The target is a TLDc domain-containing protein from Euteleostomi.

Target sequence: MGGMDCNTSTLTVIRDNCGQVFGAFCPTTLRISMSYYGTGHTFLFSFSPQLQVYEWKFSNSFFVKGSPDYLAFGGGGGLFGLWLDDGLIRGQSQRCDTFDNDVLSSSDDFLINDLEVWAIS

Starting nanobody, numbered sequentially along the chain: QVQLQESGGGLVQSGGSLRLSCAASRNIIIAYSRGWYRQAPGNQRELVASISLLGATNYVDSVKGRFTISRDIAENTVYLQMNSLNPEDTAVYYCKGEKRGFGGTYDYWGKGTQVTVSS

The two are predicted to dock like this:
């Protein structure tokens, strides 16, 4: 892990092909890791149909996972709150234990039309 | 809309080192990945090194062990540390960004910085 990057928060914002806007806030940098990382300040959000913020439910510590093959936020029981494939073309959202979130898009599977990651300091 | 500015190029003797920097305009990371490419006269532009959104790195075989790509997310800057340079590394080095938008992936490039390695 880079020492320069450890304090940088990131906001991931996605608009899917149906126009739904949603994403995740991560209080640490996004990185490859074989295990979950992040802190309980991590949250998911959706603007569809109206703004909802899904904060940590204290159920587990499965905040962020950066696999070589995907990026995910929230976990438990084989489900991911927000899952993005390696190419950032496809994603999935399901109710996960970490955030007890609603599906963030209009369906469990979505195509990514736009993706932005913002560095917040 | 995102503009990339390379710096750090120059003339160096064989065996020497240089560090290239690629700063993006403003503190917005709109990136699938970022990378360094190079082009010598008469050749096609070739990948040198890339770094993904998650920090995964990739290198062309000819630079492995000698070059290191890294980034500073807060400054939206990507670096290329070039060690053990040889005359075959002489080229214009370009920074590239990739962005996911409008249902597709598209590239944006810097103007390039010259690296010249003398024997």
């Amino acid at each position: 892990m880079g020492g320069m990057d450890c304090n940088t928060s990131t906001l991931t914002v996605i608009r899917d092909n149906c126009g739904q806007v949603f994403g995740a806030f991560c209080p640490t940098t996004l990185r490859i890791s074989m295990s979950y990382y992040g802190t309980g300040h991590t949250f998911l959000f959706s603007f569809s149909p109206q703004l909802q913020v899904y904060e940590w439910k204290f159920s587990n510590s499965f905040f962020v996972k950066g696999s070589p093959d995907y990026l995910a936020f929230g976990g438990g029981g084989g489900l991911f709150g927000l899952w993005l494939d390696d190419g950032l073309i496809r994603g999935q959202s399901q109710r996960c234990d970490t955030f007890d979130n609603d599906v963030l898009s209009s369906s469990d599977d979505f195509l990514i039309n736009d993706l932005e990651v913002w560095a917040i300091s | 809309q995102v503009q990339l500015q390379e710096s750090g190029g120059g003339l160096v003797q064989s065996g020497g080192s240089l560090r290239l920097s690629c700063a993006a305009s403003r503190n917005i990371i709109i990136a699938y990945s970022r990378g360094w490419y190079r082009q010598a006269p008469g050749n096609q532009r070739e990948l040198v090194a890339s770094i993904s959104l998650l920090g995964a790195t990739n290198y062309v075989d000819s630079v492995k062990g000698r070059f290191t790509i890294s980034r500073d997310i807060a400054e939206n800057t990507v670096y290329l540390q070039m060690n053990s340079l040889n005359p075959e590394d002489t080229a214009v080095y370009y920074c590239k960004g990739e962005k996911r938008g409008f249902g597709g992936t598209y590239d944006y490039w810097g103007k390039g910085t010259q690296v010249t390695v003398s024997s």

Every structure and outcome here reflects a prediction model's view of the interface, and none is a lab measurement.

Round one tries I30R in CDR1, and its predicted effect on binding is a large reduction. The binder's Ile30 only grazes target Glu116 and Val117, yet with arginine there, no reliable placement of the nanobody emerges. Such light contact doesn't explain the loss. The starting design remains the reference, the best so far, on which each round builds.

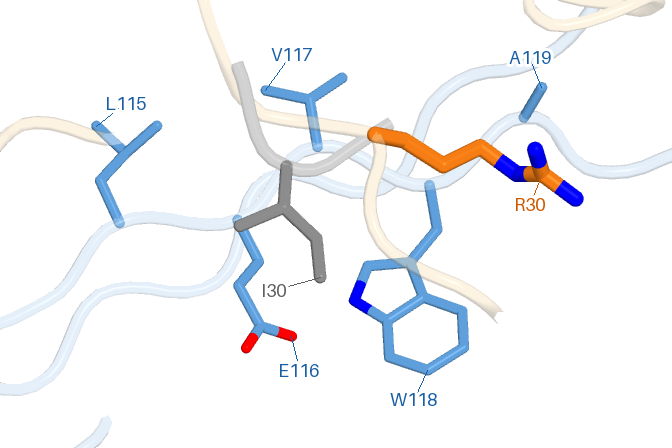
I30R beside target Glu116 and Val117, with the old side chain in gray, the new one in orange and target residues in blue. These views use one predicted model apiece and draw its polar contacts as dashes; the text counts only contacts that most of the models share.

Relative to the reference, I28D/L53I weakens the modelled association. In CDR1, Ile28 rests against target Trp118, which aspartate hardly reaches. In CDR2, Leu53 touches target Leu30 and Val117, while isoleucine keeps only Val117. The binder's Leu54 and Arg100 lose some packing too. Both swaps give up nonpolar contact, so either could be responsible.

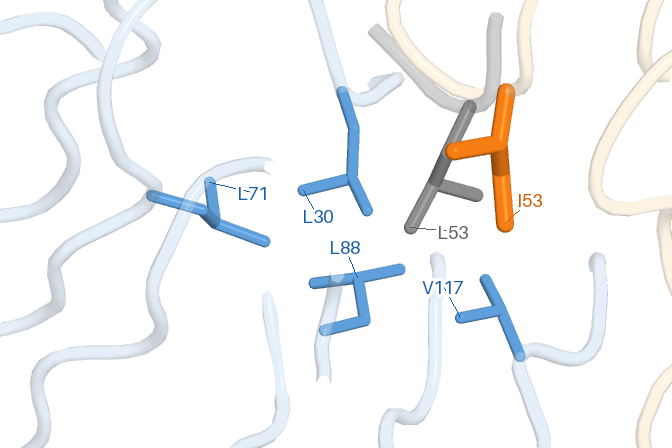
L53I with target Leu30, Leu71, Leu88 and Val117.

Adding A56Y/R100I should make binding much weaker. Ala56 in CDR2 merely brushes target Ile32, but Arg100 in CDR3 packs against target Ile89 and hydrogen-bonds to the backbone of Leu88, Ile112 and Leu115. The variant has no dependable pose. Losing arginine's polar side chain is a plausible cause, though the bulky tyrosine may contribute.

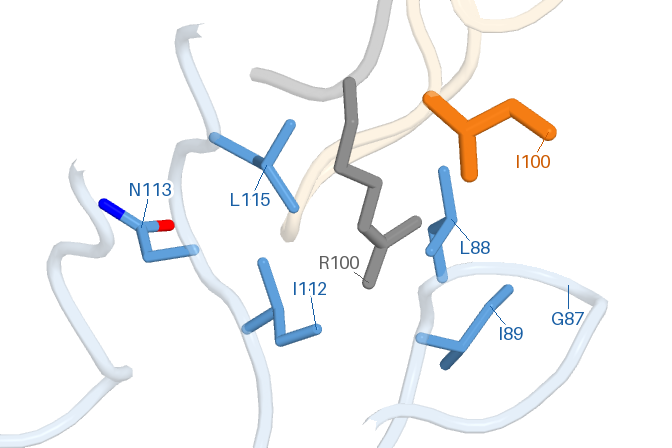
R100I among target Leu88, Ile89, Ile112 and Leu115.

N27Q/L53F is expected to lower affinity. Asn27 in CDR1 has only a glancing contact with target Ala119, while Leu53 sits against target Leu30 and Val117. A rigid aromatic ring may suit that spot less well than leucine, but the prediction settles on no clear arrangement, and the two swaps can't be separated.

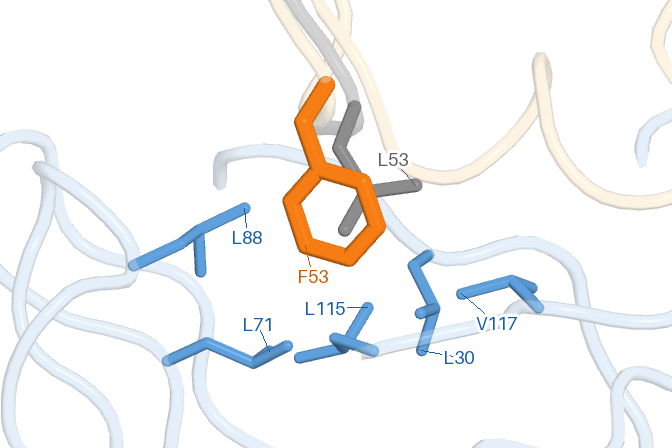
L53F near target Leu30, Leu88 and Val117.

For L54Q, the computed effect on binding is a steep drop. This CDR2 leucine nestles among target Leu30, Arg31, Ile32, Gly66 and Leu71, and its backbone pairs with that of Ile32. With glutamine, the complex becomes uncertain. The likely reason is that this largely greasy pocket offers a polar amide little in return for giving up water.

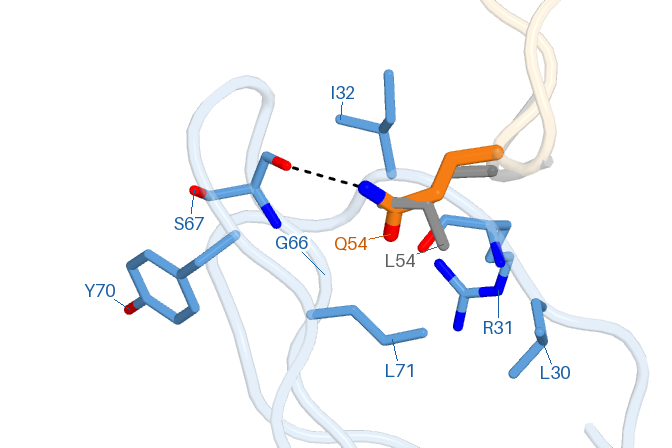
L54Q with target Leu30, Arg31, Ile32, Gly66 and Leu71.

Compared with the reference, G101R strengthens the predicted association. The CDR3 glycine only skims target Asn113 and Asp114, whereas arginine lies against Asp114 and forms a salt bridge with it. The binder's CDR1 gains too: Ile28 pairs with the backbone of target Ala119, Ile30 packs against that same residue, and Tyr32 hydrogen-bonds to the backbone of target Leu115. Matching an acidic residue with a positive charge probably helps, and G101R joins the reference.

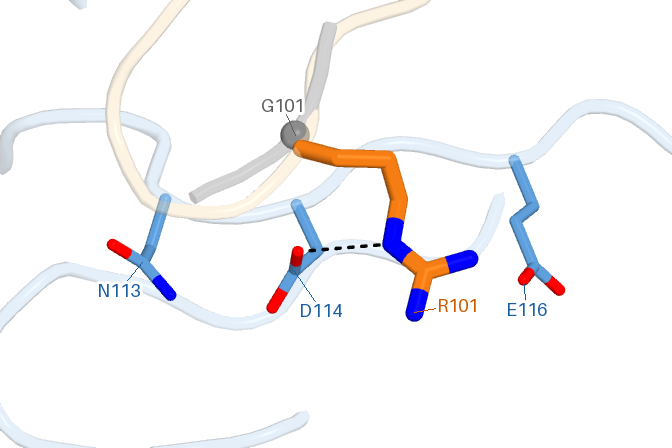
G101R alongside target Asn113, Asp114 and Glu116.

Introducing R100S should loosen binding. In the current reference, Arg100 packs against target Ile89 and Leu115 and bonds to the backbone of Ile112 and Leu115. Serine trades all that for a hydrogen bond to the backbone of target Leu88. The binder's Phe102 and Gly103 also lose backbone bonds, and a new salt bridge from its Lys99 to target Glu116 doesn't compensate. Arginine seems to hold the surrounding loop in place, so it stays.

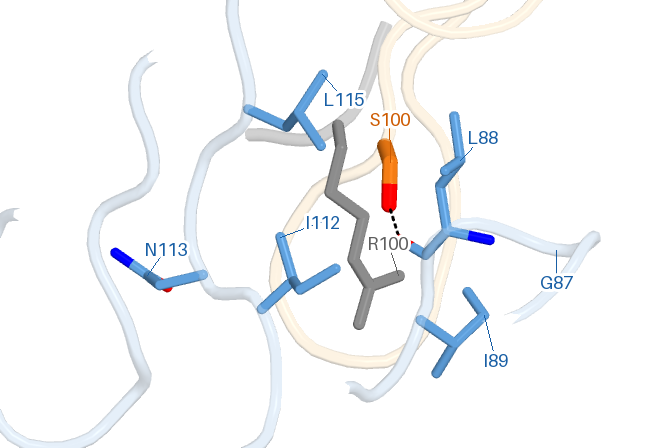
R100S with target Leu88, Ile89, Ile112 and Leu115.

Y32I/F102N is expected to raise affinity. The binder's Tyr32 in CDR1 touches target Leu88, Leu115 and Glu116 and bonds to the Leu115 backbone, while isoleucine retains only the Leu88 packing. In CDR3, Asn102 makes the same backbone bonds to target Asn113 and Asp114 as Phe102. The contacts don't account for the gain, and neither swap can claim it alone. Both are carried forward.

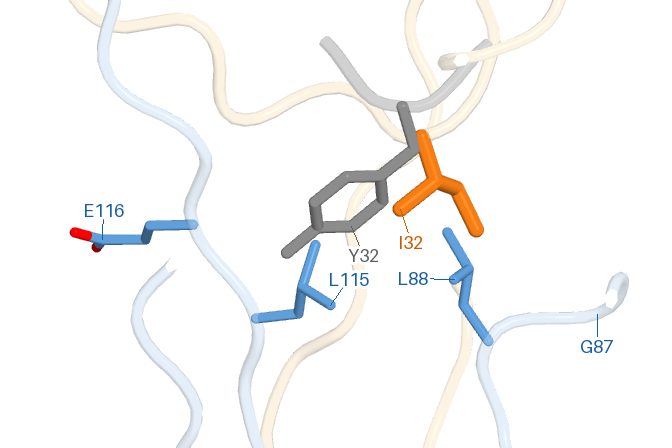
Y32I beside target Leu88, Leu115 and Glu116.

The modelled effect of L53R/L54I on binding is a sharp reduction. These CDR2 leucines together cover the target's hydrophobic patch of Leu30, Ile32, Leu71 and Val117, and without them no convincing pose appears. Putting a charge on that patch could be costly, as could moving the side chain's branch point closer to the backbone at position 54.

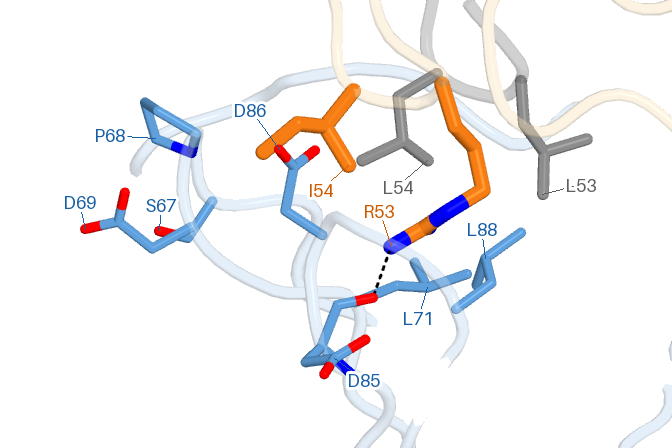
L53R and L54I near target Leu71, Asp85, Asp86 and Leu88.

Against the reference, L53W/L54P greatly weakens the computed association. Tryptophan keeps Leu53's contacts with target Leu30 and Val117 and adds Leu71 and Leu88. Proline preserves the backbone bond and packing with target Ile32 and touches Asp86, but abandons Leu30, Arg31, Gly66 and Leu71. Vacating Leu54's pocket may outweigh whatever tryptophan adds, or the large ring may itself fit poorly.

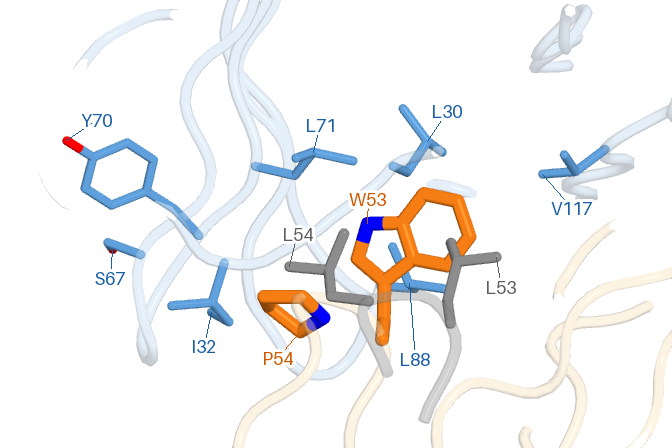
L53W and L54P with target Leu30, Ile32, Leu71, Leu88 and Val117.

Adding I28V should make binding about the same. Valine lies against target Trp118 just as isoleucine does, suggesting that the extra carbon contributes little at this CDR1 position. The reference keeps Ile28.

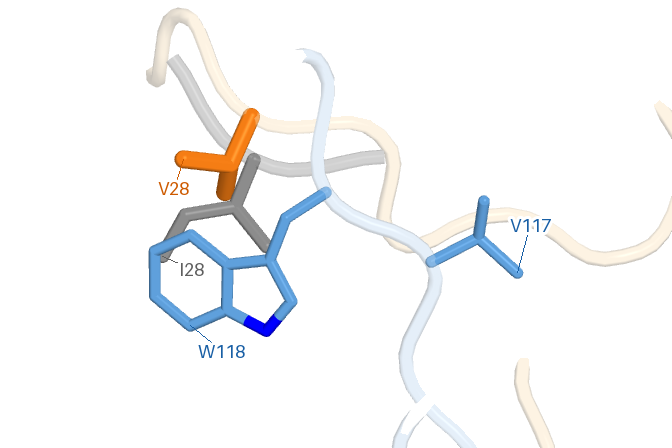
I28V next to target Val117 and Trp118.

I28G/L53K is expected to lower affinity substantially. Glycine has no side chain to lay against target Trp118. Lysine leaves Leu53's partners, target Leu30 and Val117, to touch Leu88 and form a salt bridge and hydrogen bond with Asp86. Those polar links apparently can't make up for the changes, though the damage can't be assigned to one swap.

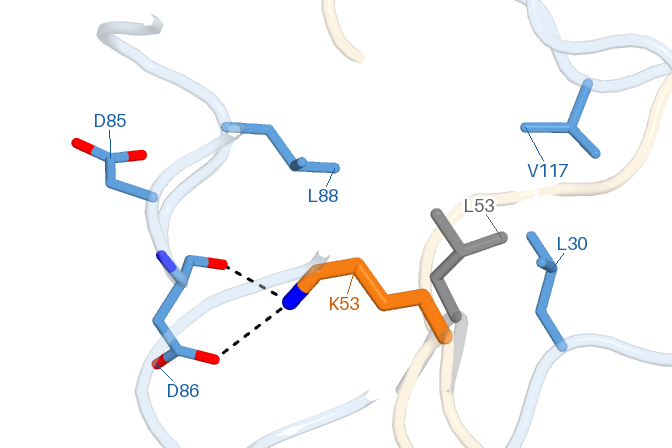
L53K with target Leu30, Asp86, Leu88 and Val117.

For I28Q/I32V, the predicted effect on binding is roughly neutral. In CDR1, glutamine still packs against target Trp118 and adds a backbone bond with Ala119, while valine preserves the contact that the binder's Ile32 makes with target Leu88. With the main packing intact, both positions seem to have some latitude. Neither swap is kept.

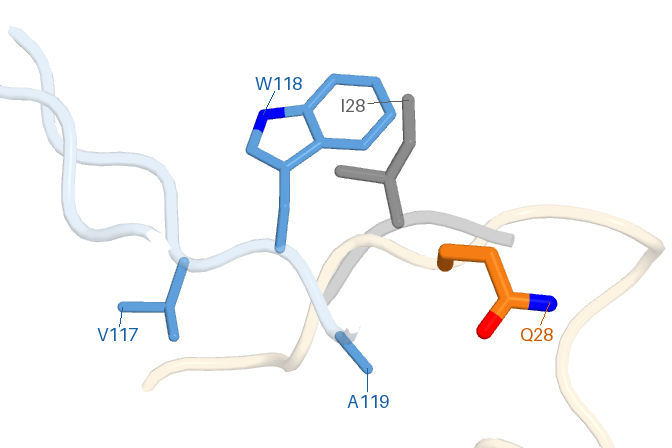
I28Q beside target Val117, Trp118 and Ala119.

Relative to the reference, L53V severely weakens the modelled association. Like isoleucine earlier, valine keeps target Val117 but loses Leu30, and this time there is no second swap to share the blame. Both replacements branch close to the backbone, which suggests that leucine's more distant fork is what lets it span the two target residues.

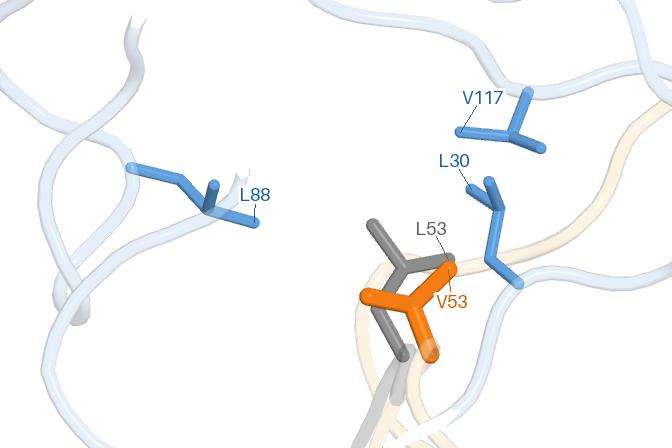
L53V with target Leu30, Leu88 and Val117.

Adding I29P/A56K should make binding tighter. In CDR1, Ile29 pairs with the backbone of target Val117 and packs against Val117 and Ala119. Proline, which has no backbone NH to donate, sits against target Glu116 and Trp118 instead, and the binder's Ile28 slips off Trp118. In CDR2, Ala56 has no lasting contact, while lysine reaches target Ile32. The binder's Arg100 also regains its bond to the backbone of target Leu88. A stiffer CDR1, the extra packing or both might explain the gain, and the pair enters the reference.

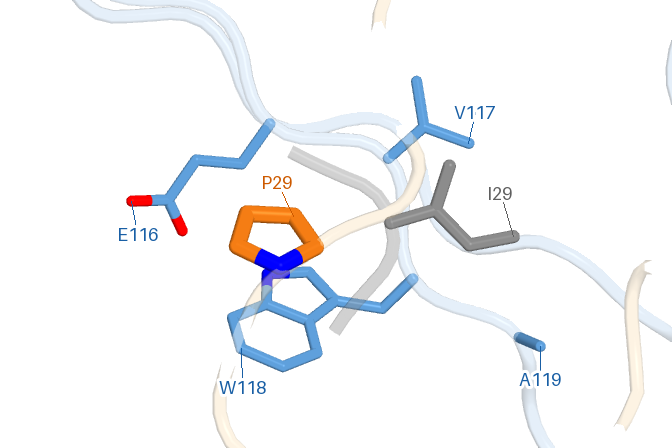
I29P against target Glu116, Val117, Trp118 and Ala119.

R100P/G103A is expected to cut affinity sharply. Of Arg100's contacts, proline keeps only the packing with target Leu115. Alanine loses Gly103's backbone bonds to target Asn113 and just grazes Ile112, and the binder's Asn102 lets go of target Asp114. Proline can't donate hydrogen bonds and alanine is less flexible than glycine, so either could disrupt this stretch of CDR3.

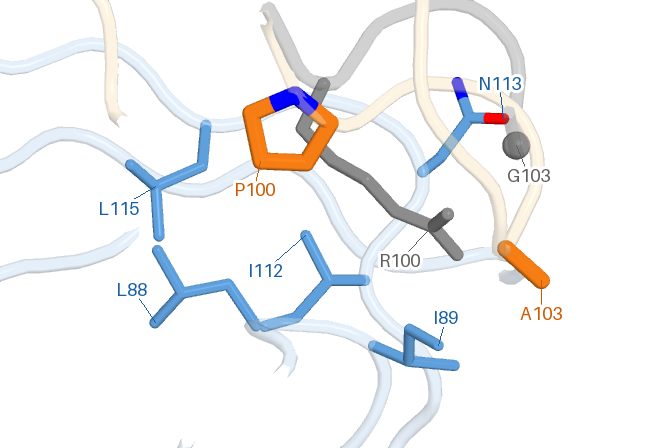
R100P and G103A near target Leu88, Ile112, Asn113 and Leu115.

The computed effect of E98S on binding is close to neutral. Neither glutamate nor serine makes steady contact with the target from this CDR3 position. The binder's framework residue Ile73 stops packing against target Asp5, with little apparent consequence. Glu98 stays.

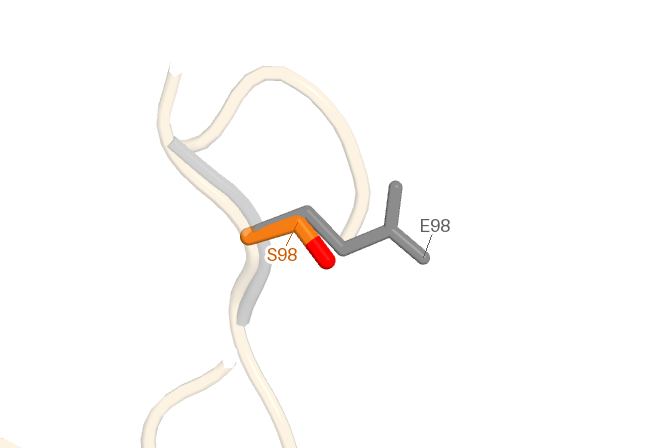
E98S, with no target residue close enough to be drawn.

Compared with the reference, P29R/R100L greatly weakens the predicted association. In CDR1, arginine keeps proline's packing with target Glu116 and Trp118 and adds a bond to the Leu115 backbone. In CDR3, leucine still pairs with that backbone and touches target Ile112, but loses Arg100's hydrogen bonds to Leu88 and Ile112 and its packing against Ile89 and Leu115. Given the result with serine, position 100 is the likelier culprit, although losing the proline could matter too.

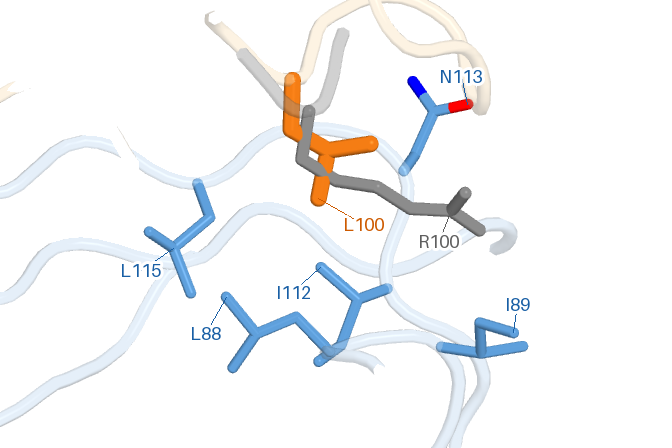
R100L among target Leu88, Ile89, Ile112 and Leu115.

Adding I28V, now with Pro29 next door, should leave binding essentially unchanged. Isoleucine and valine both only brush target Trp118 in this setting, so shortening the side chain removes very little. The reference stands.

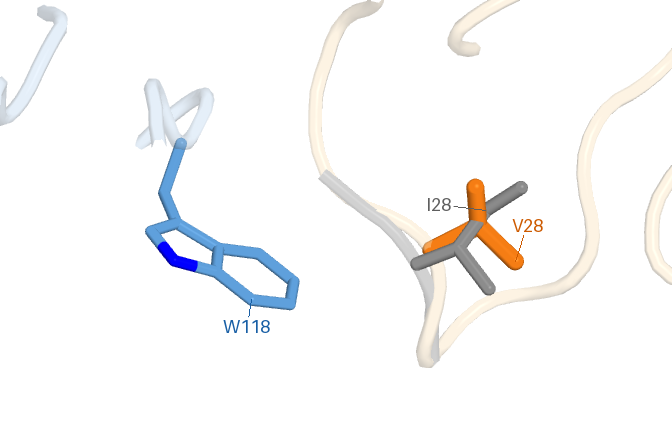
I28V near target Trp118.

The best design overall carries I29P/Y32I/A56K/G101R/F102N. It is predicted to bind far better than the starting nanobody, and its interface is modelled with confidence.

Final sequence: QVQLQESGGGLVQSGGSLRLSCAASRNIPIAISRGWYRQAPGNQRELVASISLLGKTNYVDSVKGRFTISRDIAENTVYLQMNSLNPEDTAVYYCKGEKRRNGGTYDYWGKGTQVTVSS

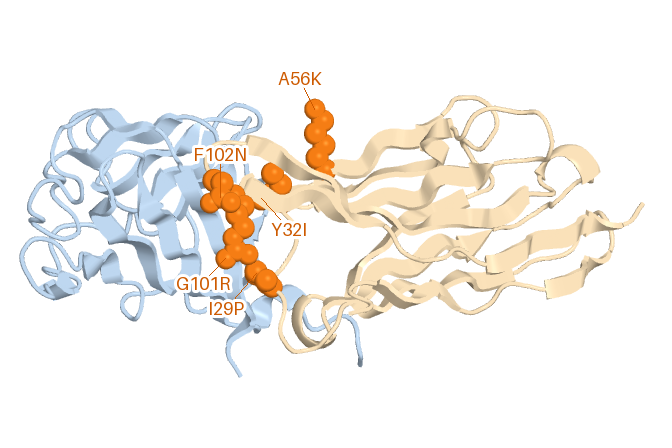
The whole final complex, with the target in pale blue, the binder in pale orange and side chains that differ from the start as orange spheres.

The predictions favor a binder that combines close hydrophobic fit with hydrogen bonds to the target's backbone. In CDR2, they favor leucine at both 53 and 54: the first bridges target Leu30 and Val117, and the second fills the pocket around target Leu30, Ile32 and Leu71. Nearby, the binder's Lys56 packs against target Ile32, while framework residues Arg71 and Ile73 hold target Leu30 and Asp5, respectively, though neither was varied.

In CDR3, the preference is for arginine at 100, which is long enough to pack against target Ile89 and Leu115 and polar enough to bond to the backbone of Leu88 and Ile112. Binder positions 102 and 103 work through their backbones, gripping target Asn113 and Asp114. Arginine at 101 is favored over glycine, although its salt bridge is not among the final model's steady contacts.

In CDR1, the favored design sets Pro29 against target Glu116 and Trp118, and a modest aliphatic side chain at 32 against target Leu88. The binder's Ile30 now makes the backbone pairing with target Val117 that Ile29 once made. Binder positions 28 and 98 appear to leave some room for variation.

The changes to avoid, by these predictions, are arginine at binder position 30, valine at 53, glutamine at 54 and serine at 100. More broadly, every design that replaces Leu53, Leu54 or Arg100 fares worse, even when it gains a salt bridge or a larger hydrophobic contact.